The starting design is a nanobody set against a thioredoxin-like protein from the Chryseobacterium group.

Target: MKTKITTSILLLFFTFSFSQQKYDDWEIAKKESQISNKKILIILTGSEWCKPCVKMEKNVIENTEFISYANLNLIILEINLKRHMDYDTKLVKDYVYFRDKYQANSLPSLILVNSEGKEISKISTGLNSLEKIMKELIKYK

Starting binder: QVQLVETGGGLVQPGGSLRLSCTASGFTFSDYSMTWYRQAPGKQRELVAVIDYGDGSTNYTDSVRGRFTISRDNTKNMVYLQMNSLKPEDTAVYYCNVPYSKSWGQGTQVTVSS

Predicted structure:
Amino acid sequence: MKTKITTSILLLFFTFSFSQQKYDDWEIAKKESQISNKKILIILTGSEWCKPCVKMEKNVIENTEFISYANLNLIILEINLKRHMDYDTKLVKDYVYFRDKYQANSLPSLILVNSEGKEISKISTGLNSLEKIMKELIKYK
Amino acid sequence: QVQLVETGGGLVQPGGSLRLSCTASGFTFSDYSMTWYRQAPGKQRELVAVIDYGDGSTNYTDSVRGRFTISRDNTKNMVYLQMNSLKPEDTAVYYCNVPYSKSWGQGTQVTVSS
């Protein structure tokens, strides 16, 4: 009897831990935000070539507390640039647009916006700290 | 603001060598991969070489592999390109940058001609 209860608890725990929906297209993210009435978190990053980006990914984006909060409360728009991409690609054009619109000139950057793209909050420092990021996001639940 | 200053270009004969230097400022240099690009007249800017942060892993476009060597000095915020066995098709303006920076240096002209 003890073994069966423990196994069931572990299985439920694993199903919560690893699912996160990410979008890479603004118009899709905007539609999902409008349908769900969730704010959009724009993640500008470069996980292959940017050390602070790698740290944010590991310490925050992959953390189960962040994933659980984001699945319930946010639409994630992730612009993850490879080390080299042609500037006429859509992903690079989108990066340039958001960088300039929100004055997010460093990588990584997090920008919380409403469904129309109006800036609610921007985090450009301390992005390897789960506590700092969650504290800021929770303010706008 | 990101600033890049490229130096070391010049006129050389085929088979010759040059060493390009790049001084970078306005960001934490050691945290980012650095890249050399080149642009020949009438052509798009193309990737030449990359050096990653951390362990300094390198990669090169096929046309320069084995002839060019990228290196970096994190204490001086510098990236270098050693160019050996130069060919006429290496003639271009050479630029260094952090990926996706909106700032570019003036570049340095390399001309390989007999």

Residues are numbered sequentially along each chain, not by an antibody scheme. Every structure and binding effect described here is computed rather than measured.

The binder's Tyr32, Ser33, Tyr53, Pro99 and Tyr100 gather around target Trp49, while CDR1 forms backbone hydrogen bonds with target Trp49 and Lys51. In CDR2, Asp52 makes a salt bridge with target Arg83. In CDR3, Lys102 pairs with target Asp100 but lies near the like-charged target Arg99.

## Design 1

With binder mutations Ser33 to Phe and Pro99 to Leu, binding probably deteriorates sharply. Both original residues touch target Trp49, and the variant has no reliable placement. Larger side chains may crowd the tryptophan.

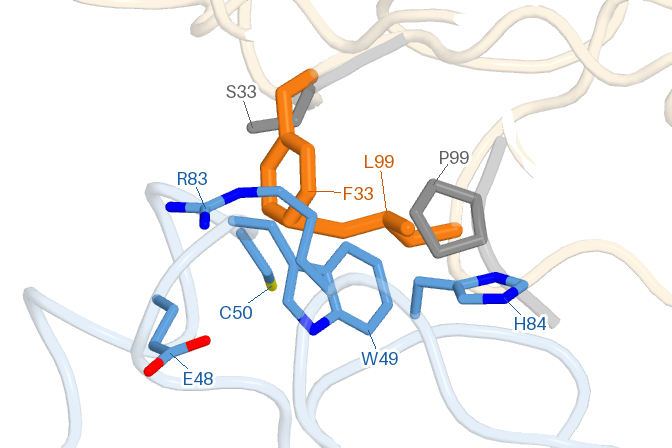
Ser33 to Phe and Pro99 to Leu overlaid on the earlier pose near target Trp49 and Arg83, with old side chains gray, new ones orange and target residues blue. Throughout, dashed lines are the polar contacts of just the one model drawn; only those that persist from model to model count as bonds in the text.

## Design 2

With Tyr32 to Ile and Pro99 to Phe introduced, predicted affinity falls steeply. Binder Tyr32 normally rests against target Trp49, Cys50 and Pro52. Losing its ring could loosen that patch, although the new pose is uncertain.

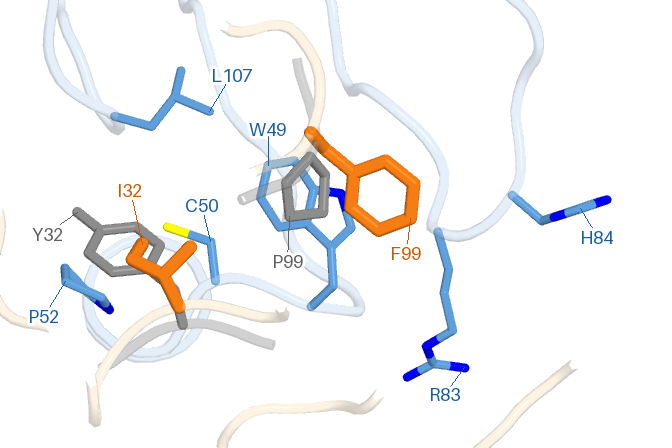
Tyr32 to Ile and Pro99 to Phe near target Trp49, Cys50 and Pro52.

## Design 3

If the binder takes on Ser33 to Tyr and Asp52 to Gln, its engagement will likely be severely impaired. No trustworthy pose emerges. Tyrosine adds bulk beside target Trp49, and neutral glutamine cannot keep the salt bridge to target Arg83.

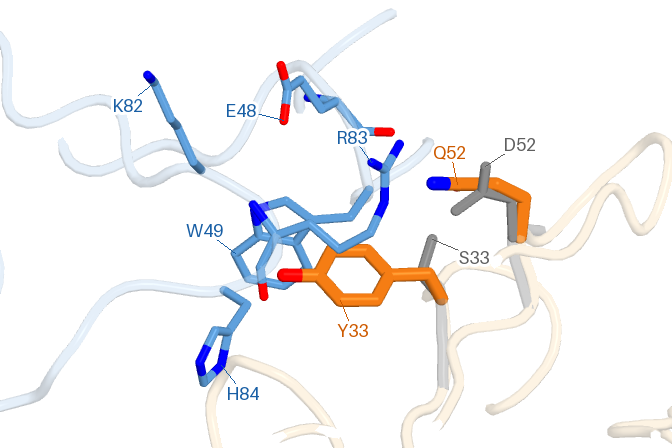
Ser33 to Tyr and Asp52 to Gln on the earlier pose, near target Trp49 and Arg83.

## Design 4

Under Tyr32 to Arg and Ser33 to Ala, predicted affinity moves far downward. The placement is unresolved, but both mutations remove hydroxyls that hydrogen-bond to the target backbone, at Leu107 and Trp49 respectively.

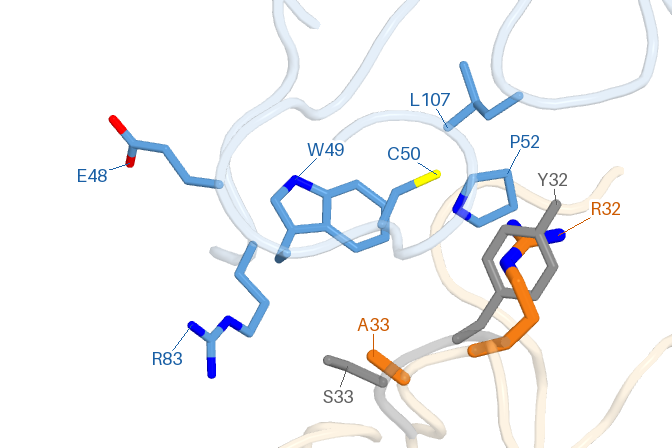
Tyr32 to Arg and Ser33 to Ala near target Trp49 and Leu107.

## Design 5

Put simply, Ser33 to Ala with Pro99 to Arg is expected to make the binder stick much less tightly. Arginine replaces a compact ring against target Trp49 and might repel target Arg83, though no dependable pose confirms this.

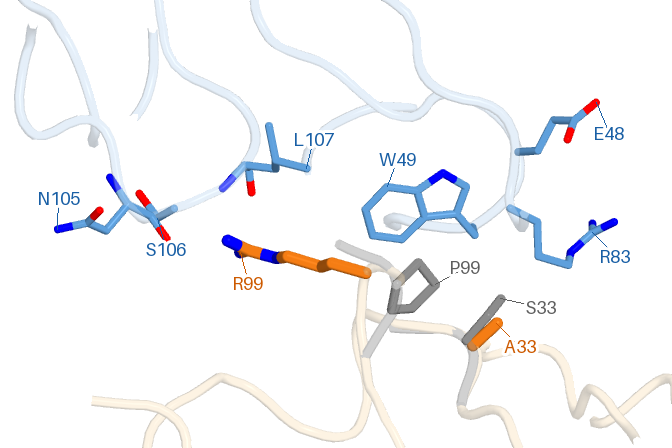
Ser33 to Ala and Pro99 to Arg on the earlier pose, near target Trp49 and Arg83.

## Design 6

The variant with Ser101 to Asn and Lys102 to Phe is predicted to bind more strongly than the starting design. Position 102 gives up its charged neighbors and settles against target Leu81, Tyr87, Val92, Tyr95 and Val96, a hydrophobic patch suited to a phenyl ring. Binder Ser101 only grazes the target, whereas Asn101 hydrogen-bonds through its backbone to target Tyr87.

Binder Asn97 and Trp104 also gain contacts with that tyrosine, while binder Tyr100 trades target Leu81, Lys82 and Met85 for Leu107. Both mutations are carried forward.

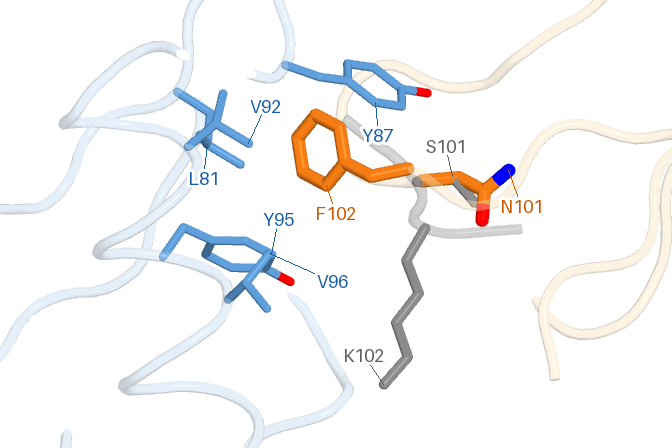
Ser101 to Asn and Lys102 to Phe near target Tyr87, Val92 and Tyr95, with the old binder laid onto the new pose.

## Design 7

With Tyr32 to Asp and Tyr100 to Val, binding probably deteriorates greatly relative to Design 6. The variant cannot be placed reliably, perhaps because two aromatic neighbors of target Trp49 disappear together.

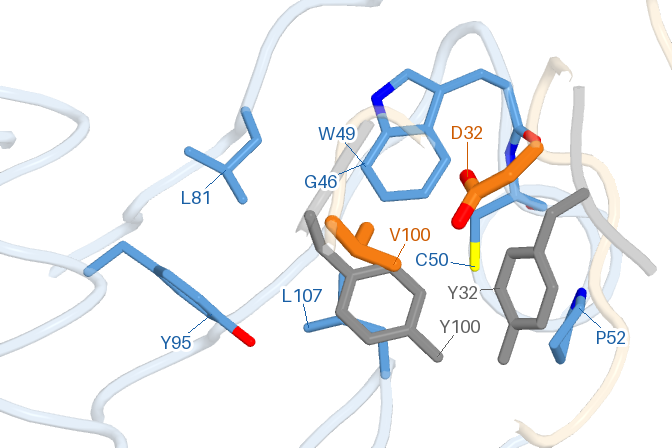
Tyr32 to Asp and Tyr100 to Val on the earlier pose, near target Trp49 and Leu107.

## Design 8

With Asp52 to Trp and Pro99 to Trp introduced, computed affinity drops heavily. The salt bridge to target Arg83 is no longer possible, and two indoles may not fit around that residue. The resulting arrangement is uncertain.

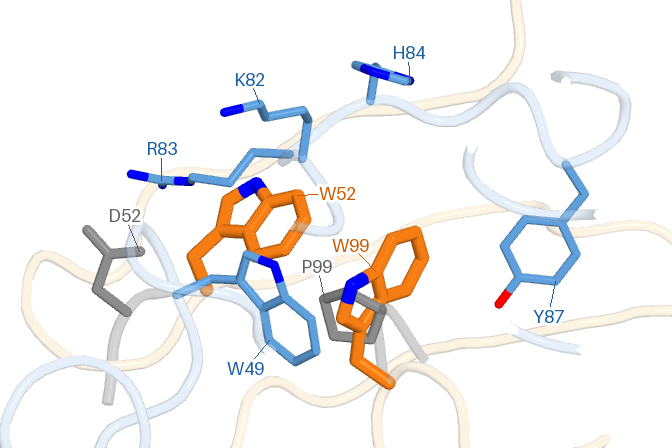
Asp52 to Trp and Pro99 to Trp near target Trp49 and Arg83.

## Design 9

If the binder takes on Asp31 to Met and Asn101 to Tyr, engagement will likely be greatly impaired. The original residues hydrogen-bond to target Lys51 and Tyr87 through backbone atoms, which the replacements also possess. Without a credible pose, the contacts leave this loss unexplained.

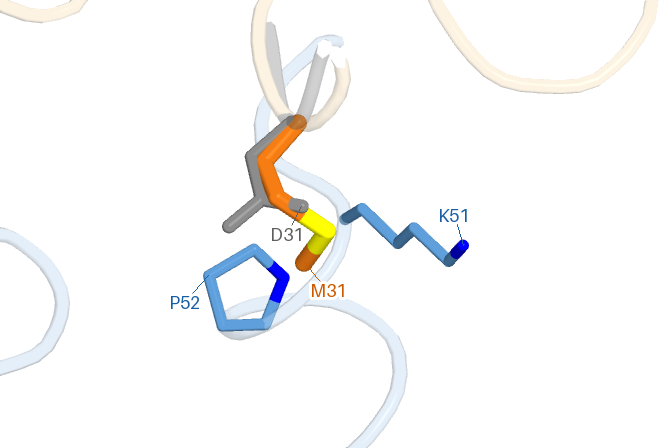
Asp31 to Met on the earlier pose, near target Lys51 and Pro52.

## Design 10

Under Tyr32 to Phe and Ser33 to Asp, predicted affinity moves upward. Binder Phe32 still lies against target Trp49 and Cys50, so the lost hydrogen bond to target Leu107 appears dispensable. Binder Asp33 keeps the backbone bond to target Trp49 and takes over the salt bridge to target Arg83 from binder Asp52. A short acidic side chain seems well placed to serve both neighbors. Both mutations are kept.

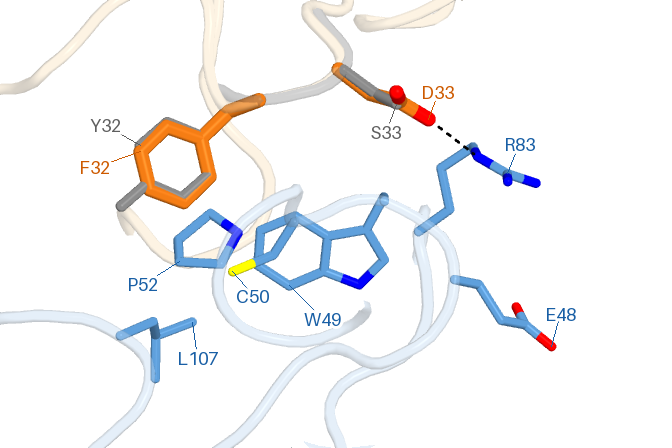
Tyr32 to Phe and Ser33 to Asp near target Trp49, Cys50 and Arg83.

## Design 11

Tyr100 to Ile with Phe102 to Asn is expected to make the binder stick far less tightly than Design 10. Isoleucine preserves contact with target Trp49 and Leu107, but the small, polar asparagine scarcely reaches the hydrophobic patch. That lost packing is a plausible cause.

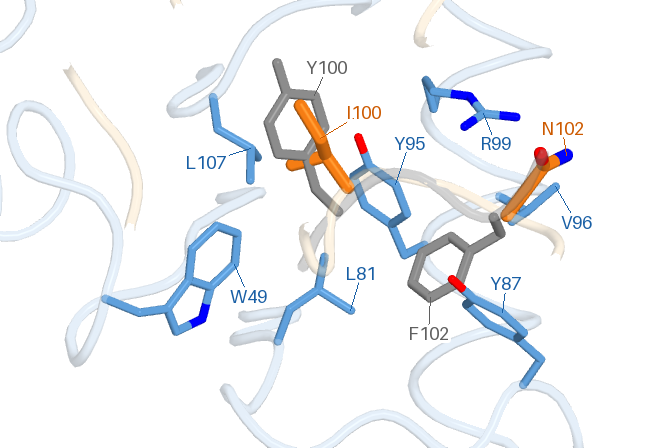
Tyr100 to Ile and Phe102 to Asn near target Trp49, Tyr87 and Leu107.

## Design 12

The variant with Pro99 to Ala and Tyr100 to Asn is predicted to bind much more weakly than the best design so far. Both positions keep their target partners, but binder Asn101 loses its bond to target Tyr87. A more flexible loop and less aromatic surface against target Trp49 may contribute.

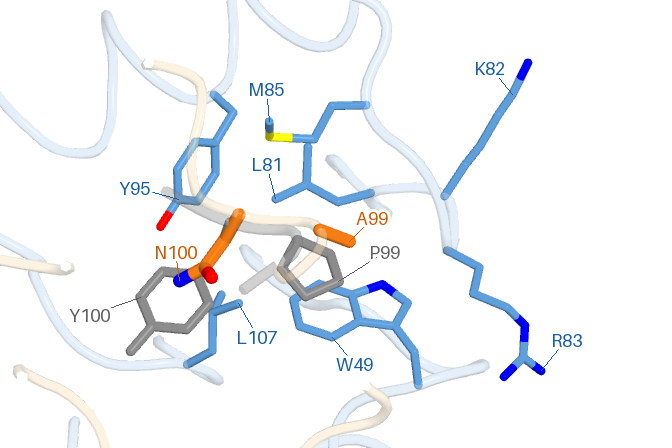
Pro99 to Ala and Tyr100 to Asn near target Trp49, Arg83 and Leu107.

## Design 13

With Asp33 to Leu and Thr35 to Arg, binding probably deteriorates sharply. Leucine touches target Arg83 without pairing with its charge, and the salt bridge returns to binder Asp52. Position 35, previously peripheral, now contacts target Arg83, His84 and Met85. These gains apparently cannot offset the altered charges and the CDR3 contacts lost with target Arg83 and Tyr87.

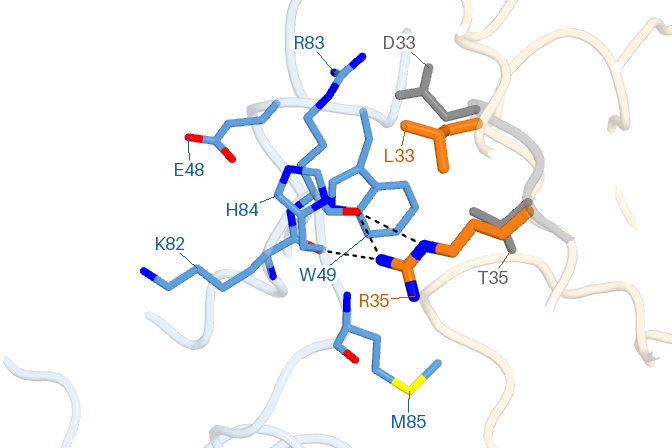
Asp33 to Leu and Thr35 to Arg near target Arg83, His84 and Met85.

## Design 14

With Pro99 to Leu and Phe102 to Asn introduced, predicted affinity falls steeply. No reliable pose is found. The pair may disturb both the proline's fit against target Trp49 and Arg83 and the packing around target Tyr87.

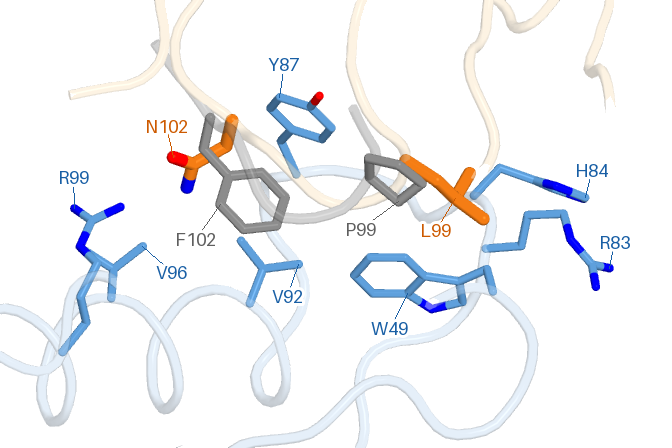
Pro99 to Leu and Phe102 to Asn on the earlier pose, near target Trp49 and Tyr87.

## Design 15

If the binder takes on Val50 to Asp and Tyr100 to Phe, its engagement is predicted to be enhanced. Position 50 exchanges packing against target Arg83 for a hydrogen bond to target His84, which binder Thr35 now touches too. A carboxylate plausibly suits this basic loop. Binder Phe100 retains contact with target Trp49 and Leu107 without a hydroxyl. Both mutations are carried forward.

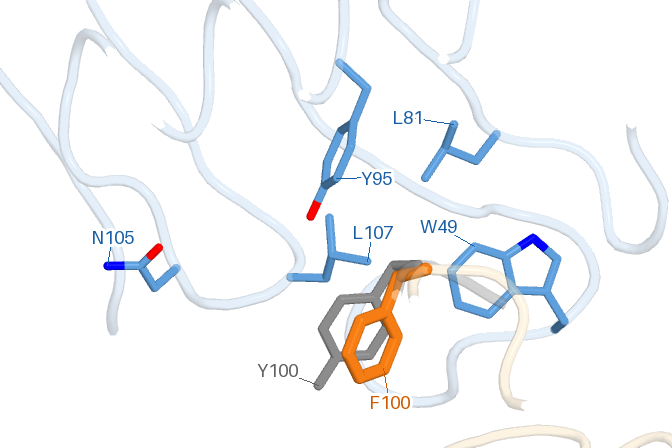
Tyr100 to Phe near target Trp49, Tyr95 and Leu107.

## Design 16

Under Asp33 to Gln and Phe102 to Ala, predicted affinity moves downward from Design 15. Glutamine replaces the salt bridge to target Arg83 with hydrogen bonds, alanine only brushes the hydrophobic patch, and binder Thr35 and Tyr37 lose contact with target His84. New CDR3 contacts with target Tyr87 and Tyr95 seem insufficient to compensate.

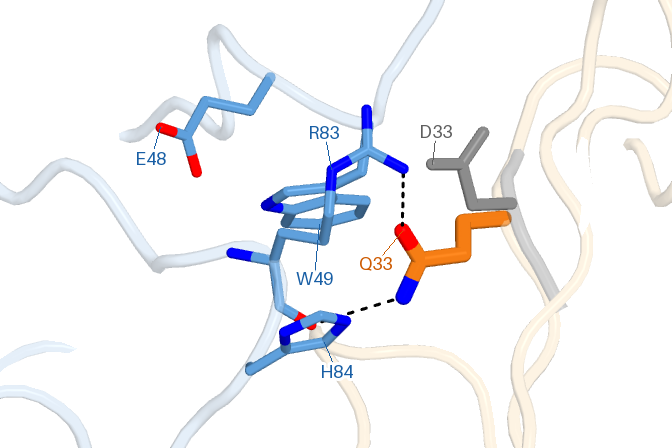
Asp33 to Gln near target Trp49, Arg83 and His84.

## What the target wants

Design 15 is the best overall, with predicted binding far stronger than at the start. It carries Phe32, Asp33, Asp50, Phe100, Asn101 and Phe102.

Final binder: QVQLVETGGGLVQPGGSLRLSCTASGFTFSDFDMTWYRQAPGKQRELVADIDYGDGSTNYTDSVRGRFTISRDNTKNMVYLQMNSLKPEDTAVYYCNVPFNFSWGQGTQVTVSS

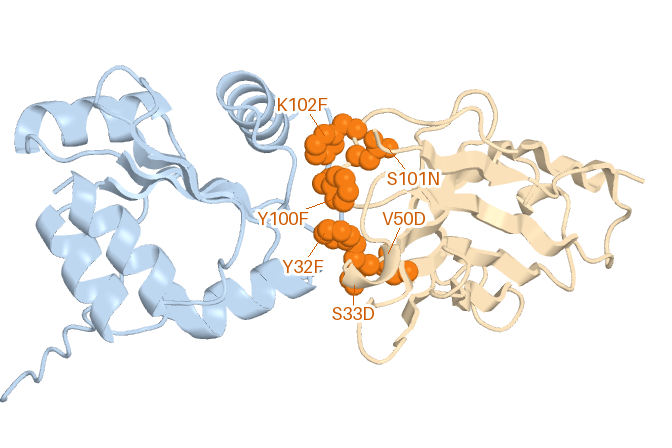
The final complex, with the target pale blue, the binder pale orange and side chains that differ from the start as orange spheres.

Because the mutations come in pairs, individual contributions remain inferences. Around target Trp49, the predictions favor aromatic rings at binder positions 32 and 100, where hydroxyls appear unnecessary, together with proline at 99 and backbone hydrogen bonds from 31 and 33. Facing target Arg83 and His84, they favor aspartates at binder positions 33 and 50. On the hydrophobic patch around target Tyr87, they favor binder Phe102, supported by Asn97, Trp104 and the backbone of Asn101.

The predictions argue against replacing binder Pro99, placing bulky neutral residues at 33, or removing the aromatic rings at 32, 100 and 102.